# Nanobody variants against a phage tail assembly chaperone

The site on this target, a gammaproteobacterial phage tail assembly chaperone (protein E, or 41 or 14), poses a mixed chemical problem. Its helices and loops set hydrophobic side chains beside charged groups and exposed backbone, so a binder has to cover the greasy parts while compensating any polar group it takes out of water.

Target sequence: MSDASGKAVVTVGKGDSAWDVVVSELTVAQMRQVMLNNPWPGEEASEEDLVHYQLDNFLFEDCRLCDLSVIAGLDKAKLSTLTGSDLRKILAKAKELNPDFFGALGRIQGARKSF

Starting nanobody, 126 residues: QVQLVETGGGLVQPGGSLRLSCTASGFFFTFYDMRWVRQAPGKGLEWLSGINGFGNRTTYADSVKGRFTISRDNAKNTLYLQMNSLQPDDTAVYFCAATLPPPKYGGLFGRPYEYWGQGTQVTVSS

A model of the two together, with the target as the first chain:
């Protein structure tokens, strides 16, 4: 549920283990932080680093998985416990609150087709 | 030690065919987009074709579309270029290259190292 404050609550988990994620409109600083984040692995990347890169870059069409910590205000430990369906709920609300930002991400992705 | 080694070049008559191979070692081949690039005598590099890590998306330059086919065998860490209907202006050194797919947004600086082979000569001549 969103409200006039530019914030919304998303409930994740099940039953007595359920807990709330607060999703907000991003500030320009937070948008800049997402854009400055460089997840591209270095030359000496391990297999694990490459798996993380692929997951971050391709799991969701609309954003990188690694950026959800900024978008949803979650630390890595909490993020790593969420299911795909939980993440999808968070992402859906983030898109509702930040339509211009996600629109910009889509245009950038369209311009970056490789090979 | 990263290596890309092209083989299969040689001399062929106009209208002939060749199959180039590029064998990779020292990196996790399946994670990398692969491409073929050539350099004709006295000319710059010309991109020819690319293929993604899984091998299910391919692209071609207009100059080779319909004549050349890129493919890969991830079990053998090998990239291929089947070249048909070769003509004298296809004469060049052919290189394979590998890079990770770029981030879909962000990260406008700091590119990963591109891996390149040493090339194989293809000569199309009577």

Every structure and binding outcome here is a computed prediction, with no experimental measurement behind it. Residues are numbered sequentially along each chain, without an antibody numbering scheme.

In the starting model, the binder's CDR1 lies against the target helix that carries Glu47 and Leu50, CDR2 meets the target's terminal Phe115, and CDR3 reaches across several loops and helices. Each design makes one swap in the incumbent, the best binder so far, and the swap is carried forward only if predicted binding improves.

1. P103H makes predicted binding far weaker. The binder's Pro103, in CDR3, rests against target Pro39 and Trp40 while its backbone hydrogen-bonds to target Arg112. With histidine, the binder cannot be placed reliably. The likely cost is a compact nonpolar ring that also restrains the loop.

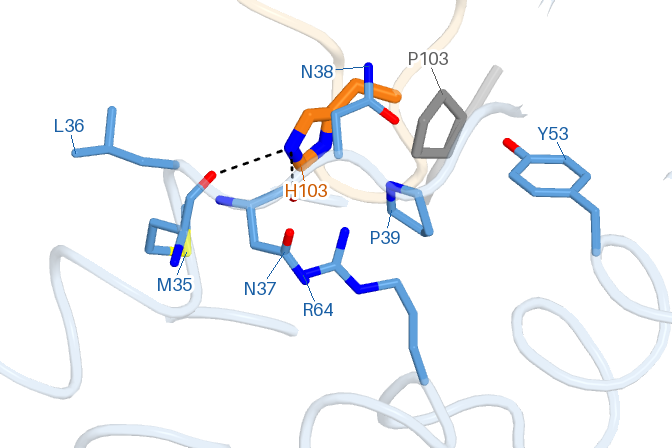
P103H is shown with the old side chain in gray, the new one in orange, and target residues including Asn38, Pro39 and Tyr53 in blue. In every panel, a dashed line is a polar contact in that particular model; a bond that most other predictions lack is treated as absent in the text.

2. With P103Q, predicted binding is again far weaker. Glutamine is more flexible than histidine, yet it too leaves the complex without a trustworthy arrangement. Neither polar side chain seems able to stand in for proline against target Pro39 and Trp40.

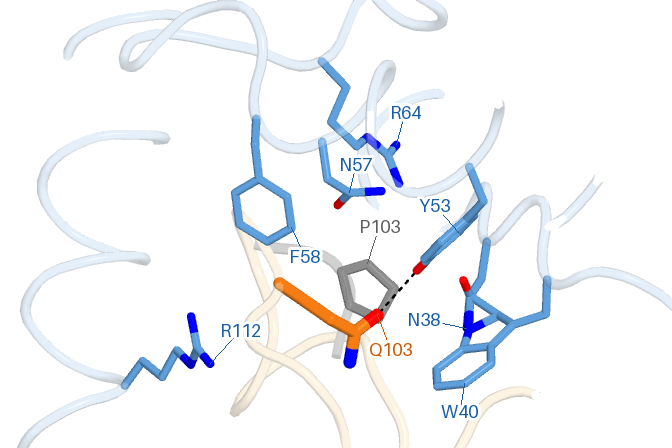
P103Q is shown near target Trp40, Tyr53, Asn57 and Arg112.

3. F28R leaves predicted binding about the same. The binder's Phe28, in CDR1, lies against target Glu47 and Leu50, whereas arginine forms a salt bridge with Glu47. The charge pair apparently just repays the lost packing, and phenylalanine stays.

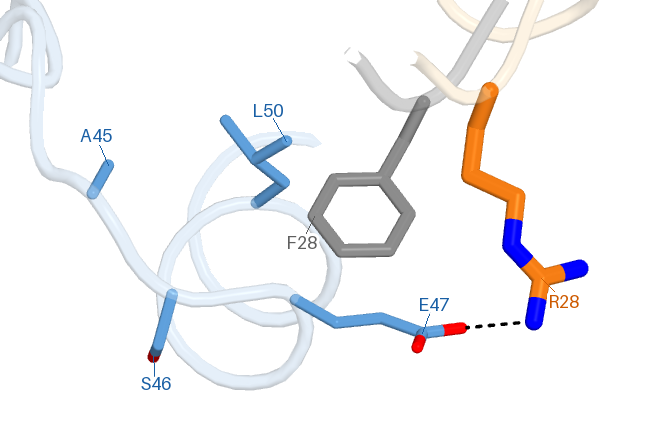
F28R is shown beside target Ser46, Glu47 and Leu50.

4. G110S makes no appreciable difference to predicted binding. The binder's Gly110 only grazes target Asn38 and Trp40, and serine merely brushes Asn38. This part of CDR3 seems to have room for a hydroxyl but little use for one.

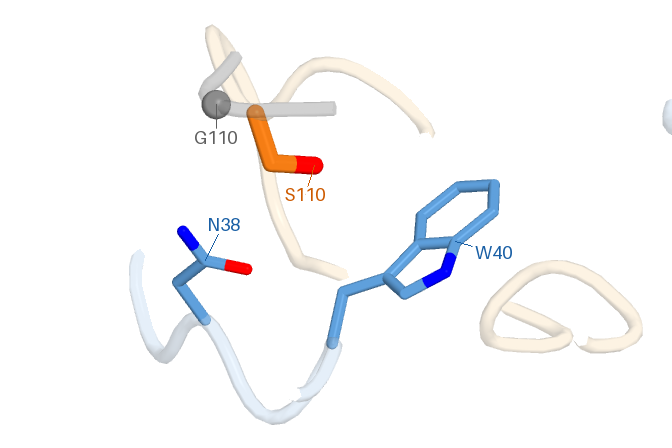
G110S is shown with target Asn38 and Trp40.

5. After K104G, predicted binding is far weaker. The binder's Lys104 donates hydrogen bonds to the backbone of target Asn57, Phe60, Glu61 and Cys63, and lies alongside target Arg64 and Gln109. An ammonium group on a long tether suits such a cluster of carbonyl oxygens. Glycine has nothing to reach them with, which plausibly explains why no dependable complex emerges.

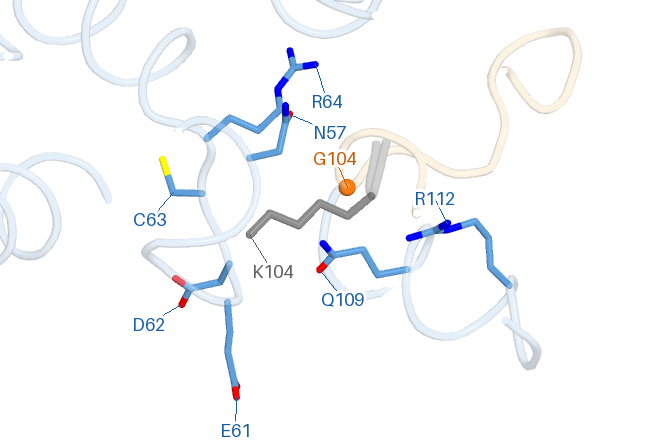
K104G is shown among target Asn57, Glu61, Cys63 and Gln109.

6. G107P gives stronger predicted binding and becomes the incumbent. The binder's Gly107 makes main-chain hydrogen bonds with target Met35 and Asn37. Proline, which has no amide hydrogen, gives these up and sets its ring against target Leu36 and Asn38, while the binder's Pro103 picks up contact with target Tyr53. The new packing, perhaps helped by a stiffer CDR3, appears to outweigh the lost bonds.

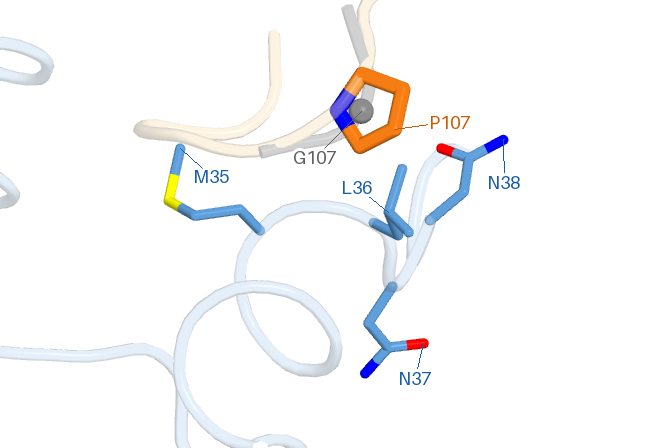
G107P is shown beside target Met35, Leu36, Asn37 and Asn38.

7. T59W, made with Pro107 in place, leaves predicted binding essentially level. The incumbent's Thr59, in CDR2, only skims target Phe115, and tryptophan makes fuller contact with that ring. The contacts do not explain why this earns nothing, though a residue at the very end of a chain may be too mobile to offer much.

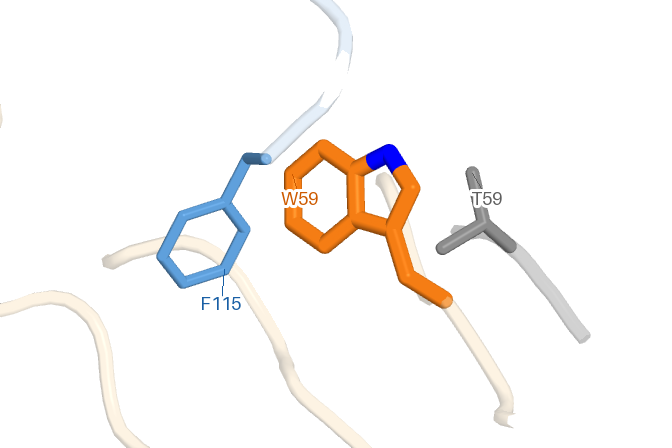
T59W is shown with target Phe115.

8. D33Q weakens predicted binding. The binder's Asp33 sits against target Phe115, which the longer, neutral glutamine hardly meets. Elsewhere in CDR1, binder Phe28 loses target Glu47 and Leu50, and binder Phe31 also loses Leu50. The swap seems to unsettle the loop's seat on the helix, and a new contact between binder Tyr113 and target Leu50 does not make up for it.

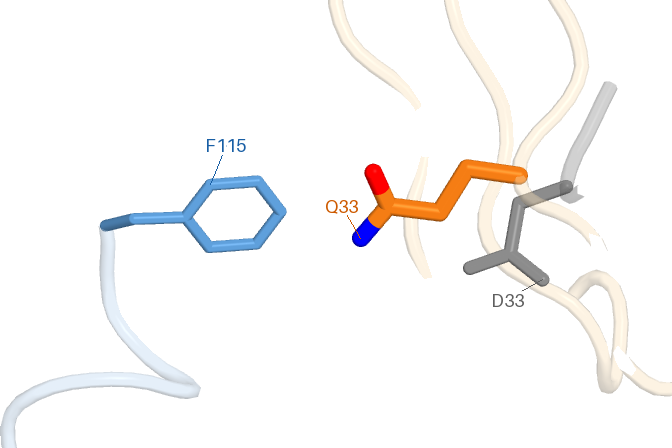
D33Q is shown next to target Phe115.

9. For Y105T, predicted binding is far weaker. The binder's Tyr105 nestles among target Val34, Cys63, Leu105, Ile108 and Gln109, and hydrogen-bonds to target Asp67 and the backbone of Arg64. Tyrosine suits this setting because its ring covers nonpolar surface while its hydroxyl serves polar partners. Threonine is presumably too short to do both, and its binding geometry is left uncertain.

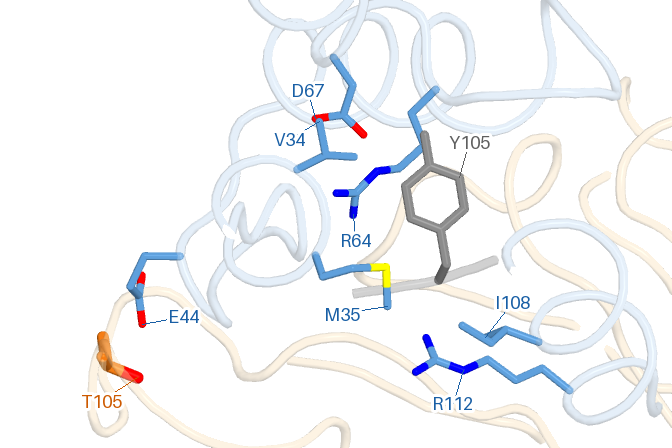
Y105T is laid onto the earlier design's pose, with target Val34, Arg64, Asp67 and Ile108.

10. F31W comes out weaker in predicted binding. The binder's Phe31 covers target Glu47, Leu50, Val51 and Gln54 along one helical face. Tryptophan keeps only Gln54 and reaches target Phe58 instead, and binder Phe109 loses touch with target Asn38. The larger indole probably cannot settle where the phenyl ring does.

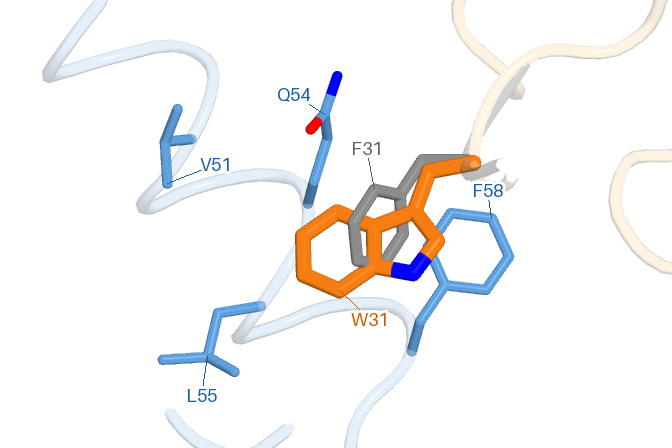
F31W is shown with the old binder laid onto the new pose, near target Val51, Gln54, Leu55 and Phe58.

11. K104Y yields far weaker predicted binding. No credible placement is found, so there are no tyrosine contacts to interpret. Since both glycine and a large aromatic fare badly, the target backbone around Asn57, Phe60 and Cys63 appears to favor lysine's slender shape and charged tip.

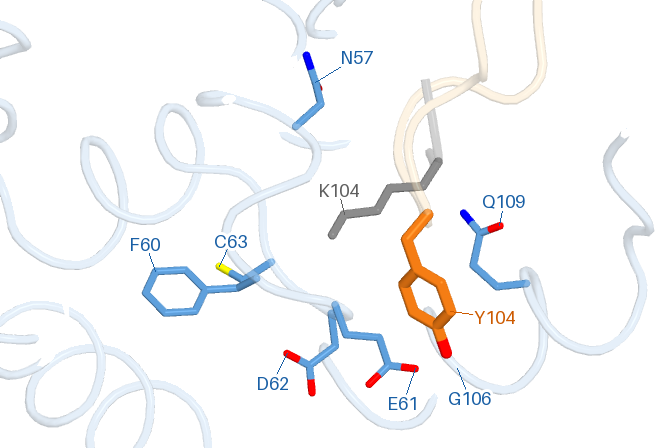
K104Y is shown among target Asn57, Phe60, Glu61 and Cys63.

12. With T30R, predicted binding is stronger, and this design takes over as the incumbent. The binder's Thr30 has no lasting contact with the target, but arginine is long enough to form a salt bridge with target Glu47. Unlike F28R, this swap adds the charge pair without sacrificing an aromatic ring, which may be why it pays. In CDR3, the backbones of binder Leu100 and Pro101 also gain hydrogen bonds to target Trp40, while binder Phe109 loses contact with target Asn38, so the salt bridge may not be the whole explanation.

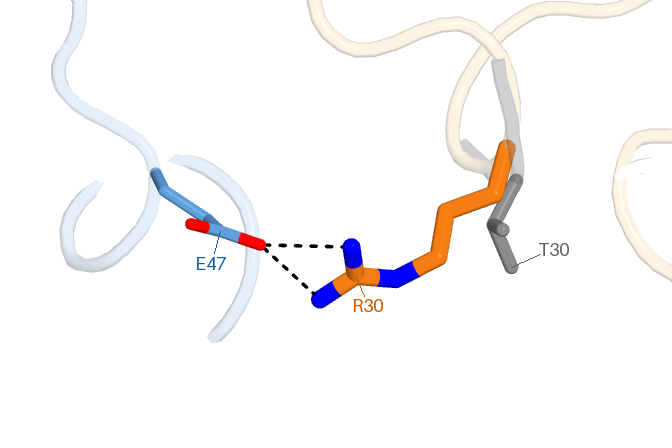
T30R is shown with target Glu47.

13. F28Y, in a binder now carrying Arg30 and Pro107, leaves predicted binding much as it is. Tyrosine preserves the ring's contacts with target Glu47 and Leu50, though not the one with Ser46. Its hydroxyl gains no evident partner, and phenylalanine is retained.

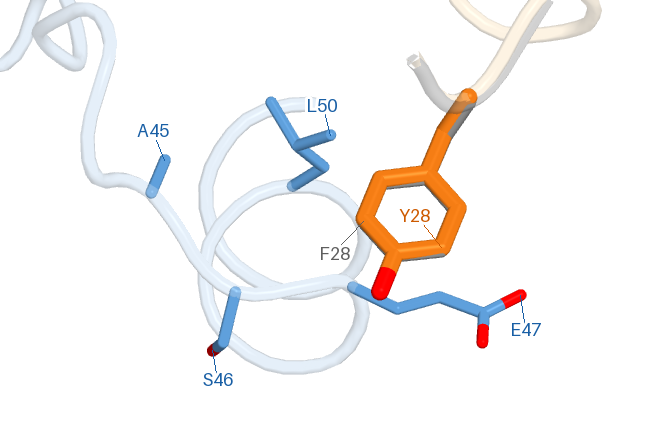
F28Y is shown beside target Ala45, Ser46, Glu47 and Leu50.

14. Y113F is neutral for predicted binding. Either ring at this CDR3 position leans on target Glu43, which suggests that the hydroxyl contributes little. The incumbent keeps its tyrosine.

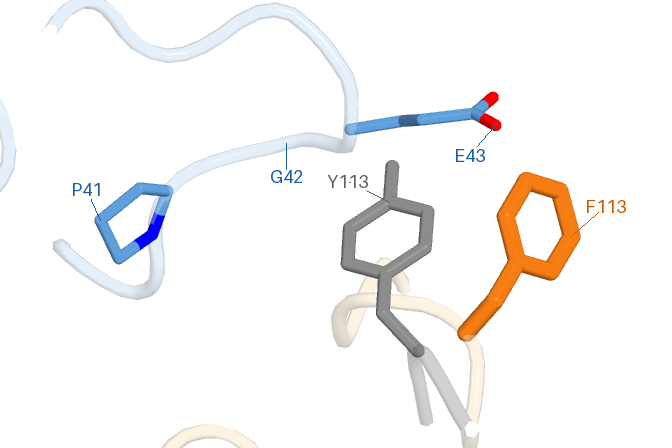
Y113F is shown near target Pro41, Gly42 and Glu43.

15. F31M makes predicted binding far weaker. Methionine still touches target Leu50 and Val51 but gives up Glu47 and Gln54, and binder Phe28 loses target Ser46. Together with the tryptophan result, this suggests that hydrophobicity alone is insufficient and that the helix favors a flat ring of phenylalanine's size.

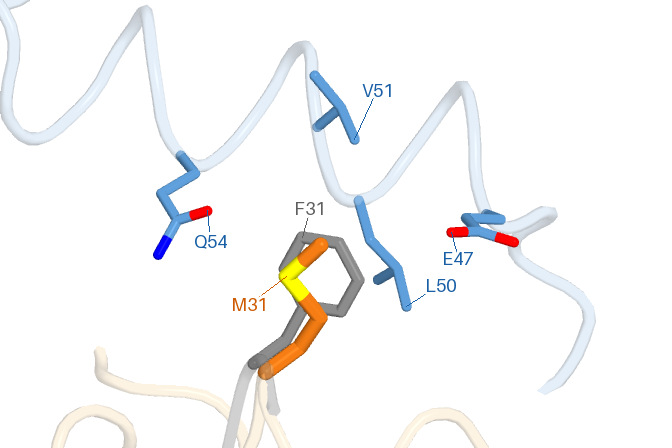
F31M is shown with target Glu47, Leu50, Val51 and Gln54.

16. After R30K, predicted binding is effectively unchanged. Lysine maintains the salt bridge to target Glu47, so a positive charge with enough reach seems to matter more than the particular group carrying it. Arginine remains in the incumbent.

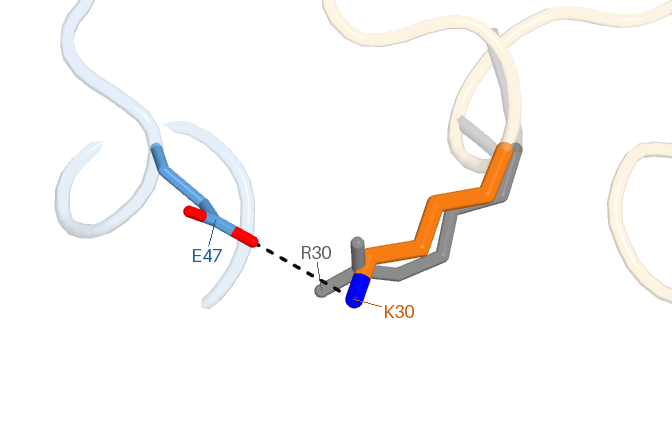
R30K is shown next to target Glu47.

17. P101T gives weaker predicted binding. Threonine retains proline's contact with target Phe58 and its backbone hydrogen bond to target Tyr53, but loses the one to Trp40. Binder Leu100 and Pro102 also lose backbone bonds, to target Trp40 and Tyr53 respectively, and binder Lys104 no longer packs against target Cys63. A new backbone bond from binder Pro107 to target Trp40 does not compensate. The proline at 101 probably helps hold its neighbors in register.

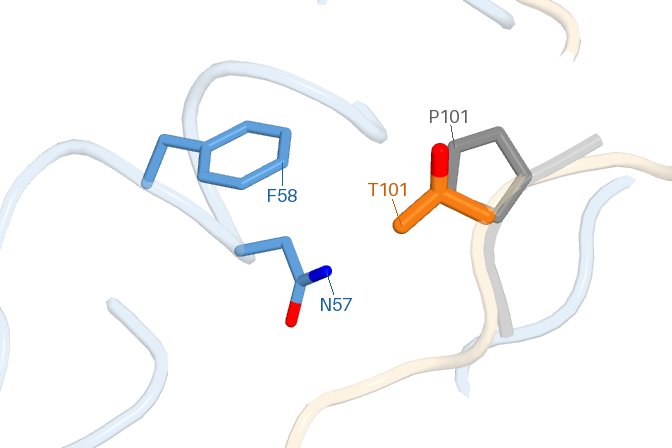
P101T is shown beside target Asn57 and Phe58.

18. With P103L, predicted binding is far weaker. Leucine is nonpolar and might in principle suit target Pro39 and Trp40, yet the binder again finds no convincing position. With histidine, glutamine and leucine all faring alike, the likeliest requirement is proline's compact shape or its constraint on the backbone.

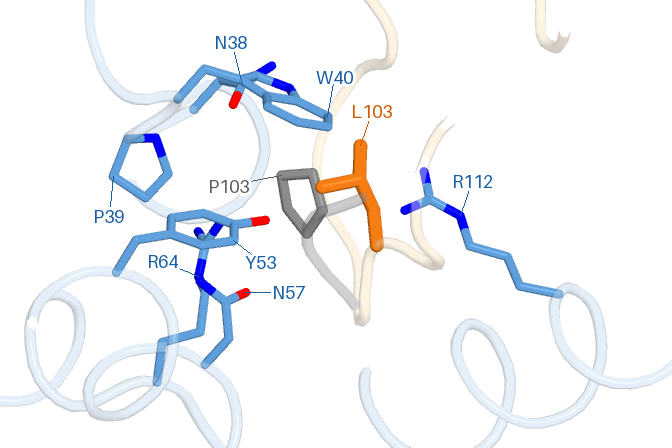
P103L is shown among target Pro39, Trp40, Tyr53 and Arg112.

The best design overall is design 12, which carries G107P and T30R. Its predicted binding is far stronger than that of the starting nanobody, although confidence in the modelled interface is only moderate.

Final sequence: QVQLVETGGGLVQPGGSLRLSCTASGFFFRFYDMRWVRQAPGKGLEWLSGINGFGNRTTYADSVKGRFTISRDNAKNTLYLQMNSLQPDDTAVYFCAATLPPPKYGPLFGRPYEYWGQGTQVTVSS

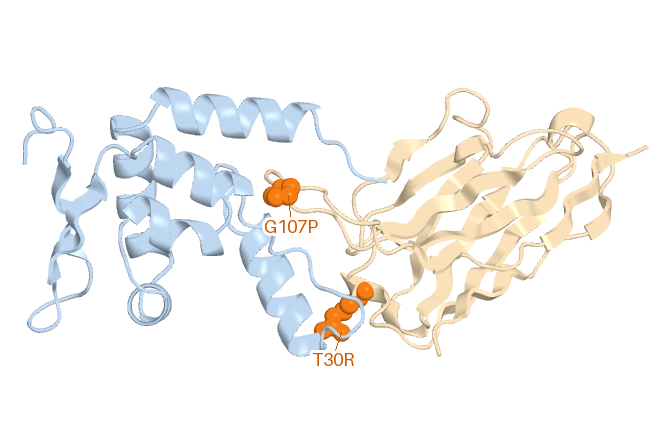
The whole final complex is shown with the target in pale blue, the binder in pale orange, and the side chains changed by T30R and G107P as orange spheres.

What the predictions favor against this target is, first, a proline-rich CDR3 presenting a lysine and a tyrosine. The binder's Lys104 offers a long, positive side chain to the backbone of target Asn57, Phe60 and Cys63, and its Tyr105 combines aromatic packing with a hydrogen bond to target Asp67. Around them, proline is preferred at binder positions 101, 103 and 107, against target Phe58, Pro39 and Trp40, and the stretch from Leu36 to Asn38, respectively. In CDR1, the predictions favor phenylalanine at 31 on the target helix, aspartate over glutamine at 33, and arginine or lysine at 30 to pair with target Glu47.

Binder positions 28, 59, 110 and 113 tolerate the swaps tried, with no predicted gain. The changes to avoid are those that replace the binder's Pro101 or Pro103, take the charged side chain from its Lys104, shorten its Tyr105, or exchange its Phe31 for something bulkier or more flexible.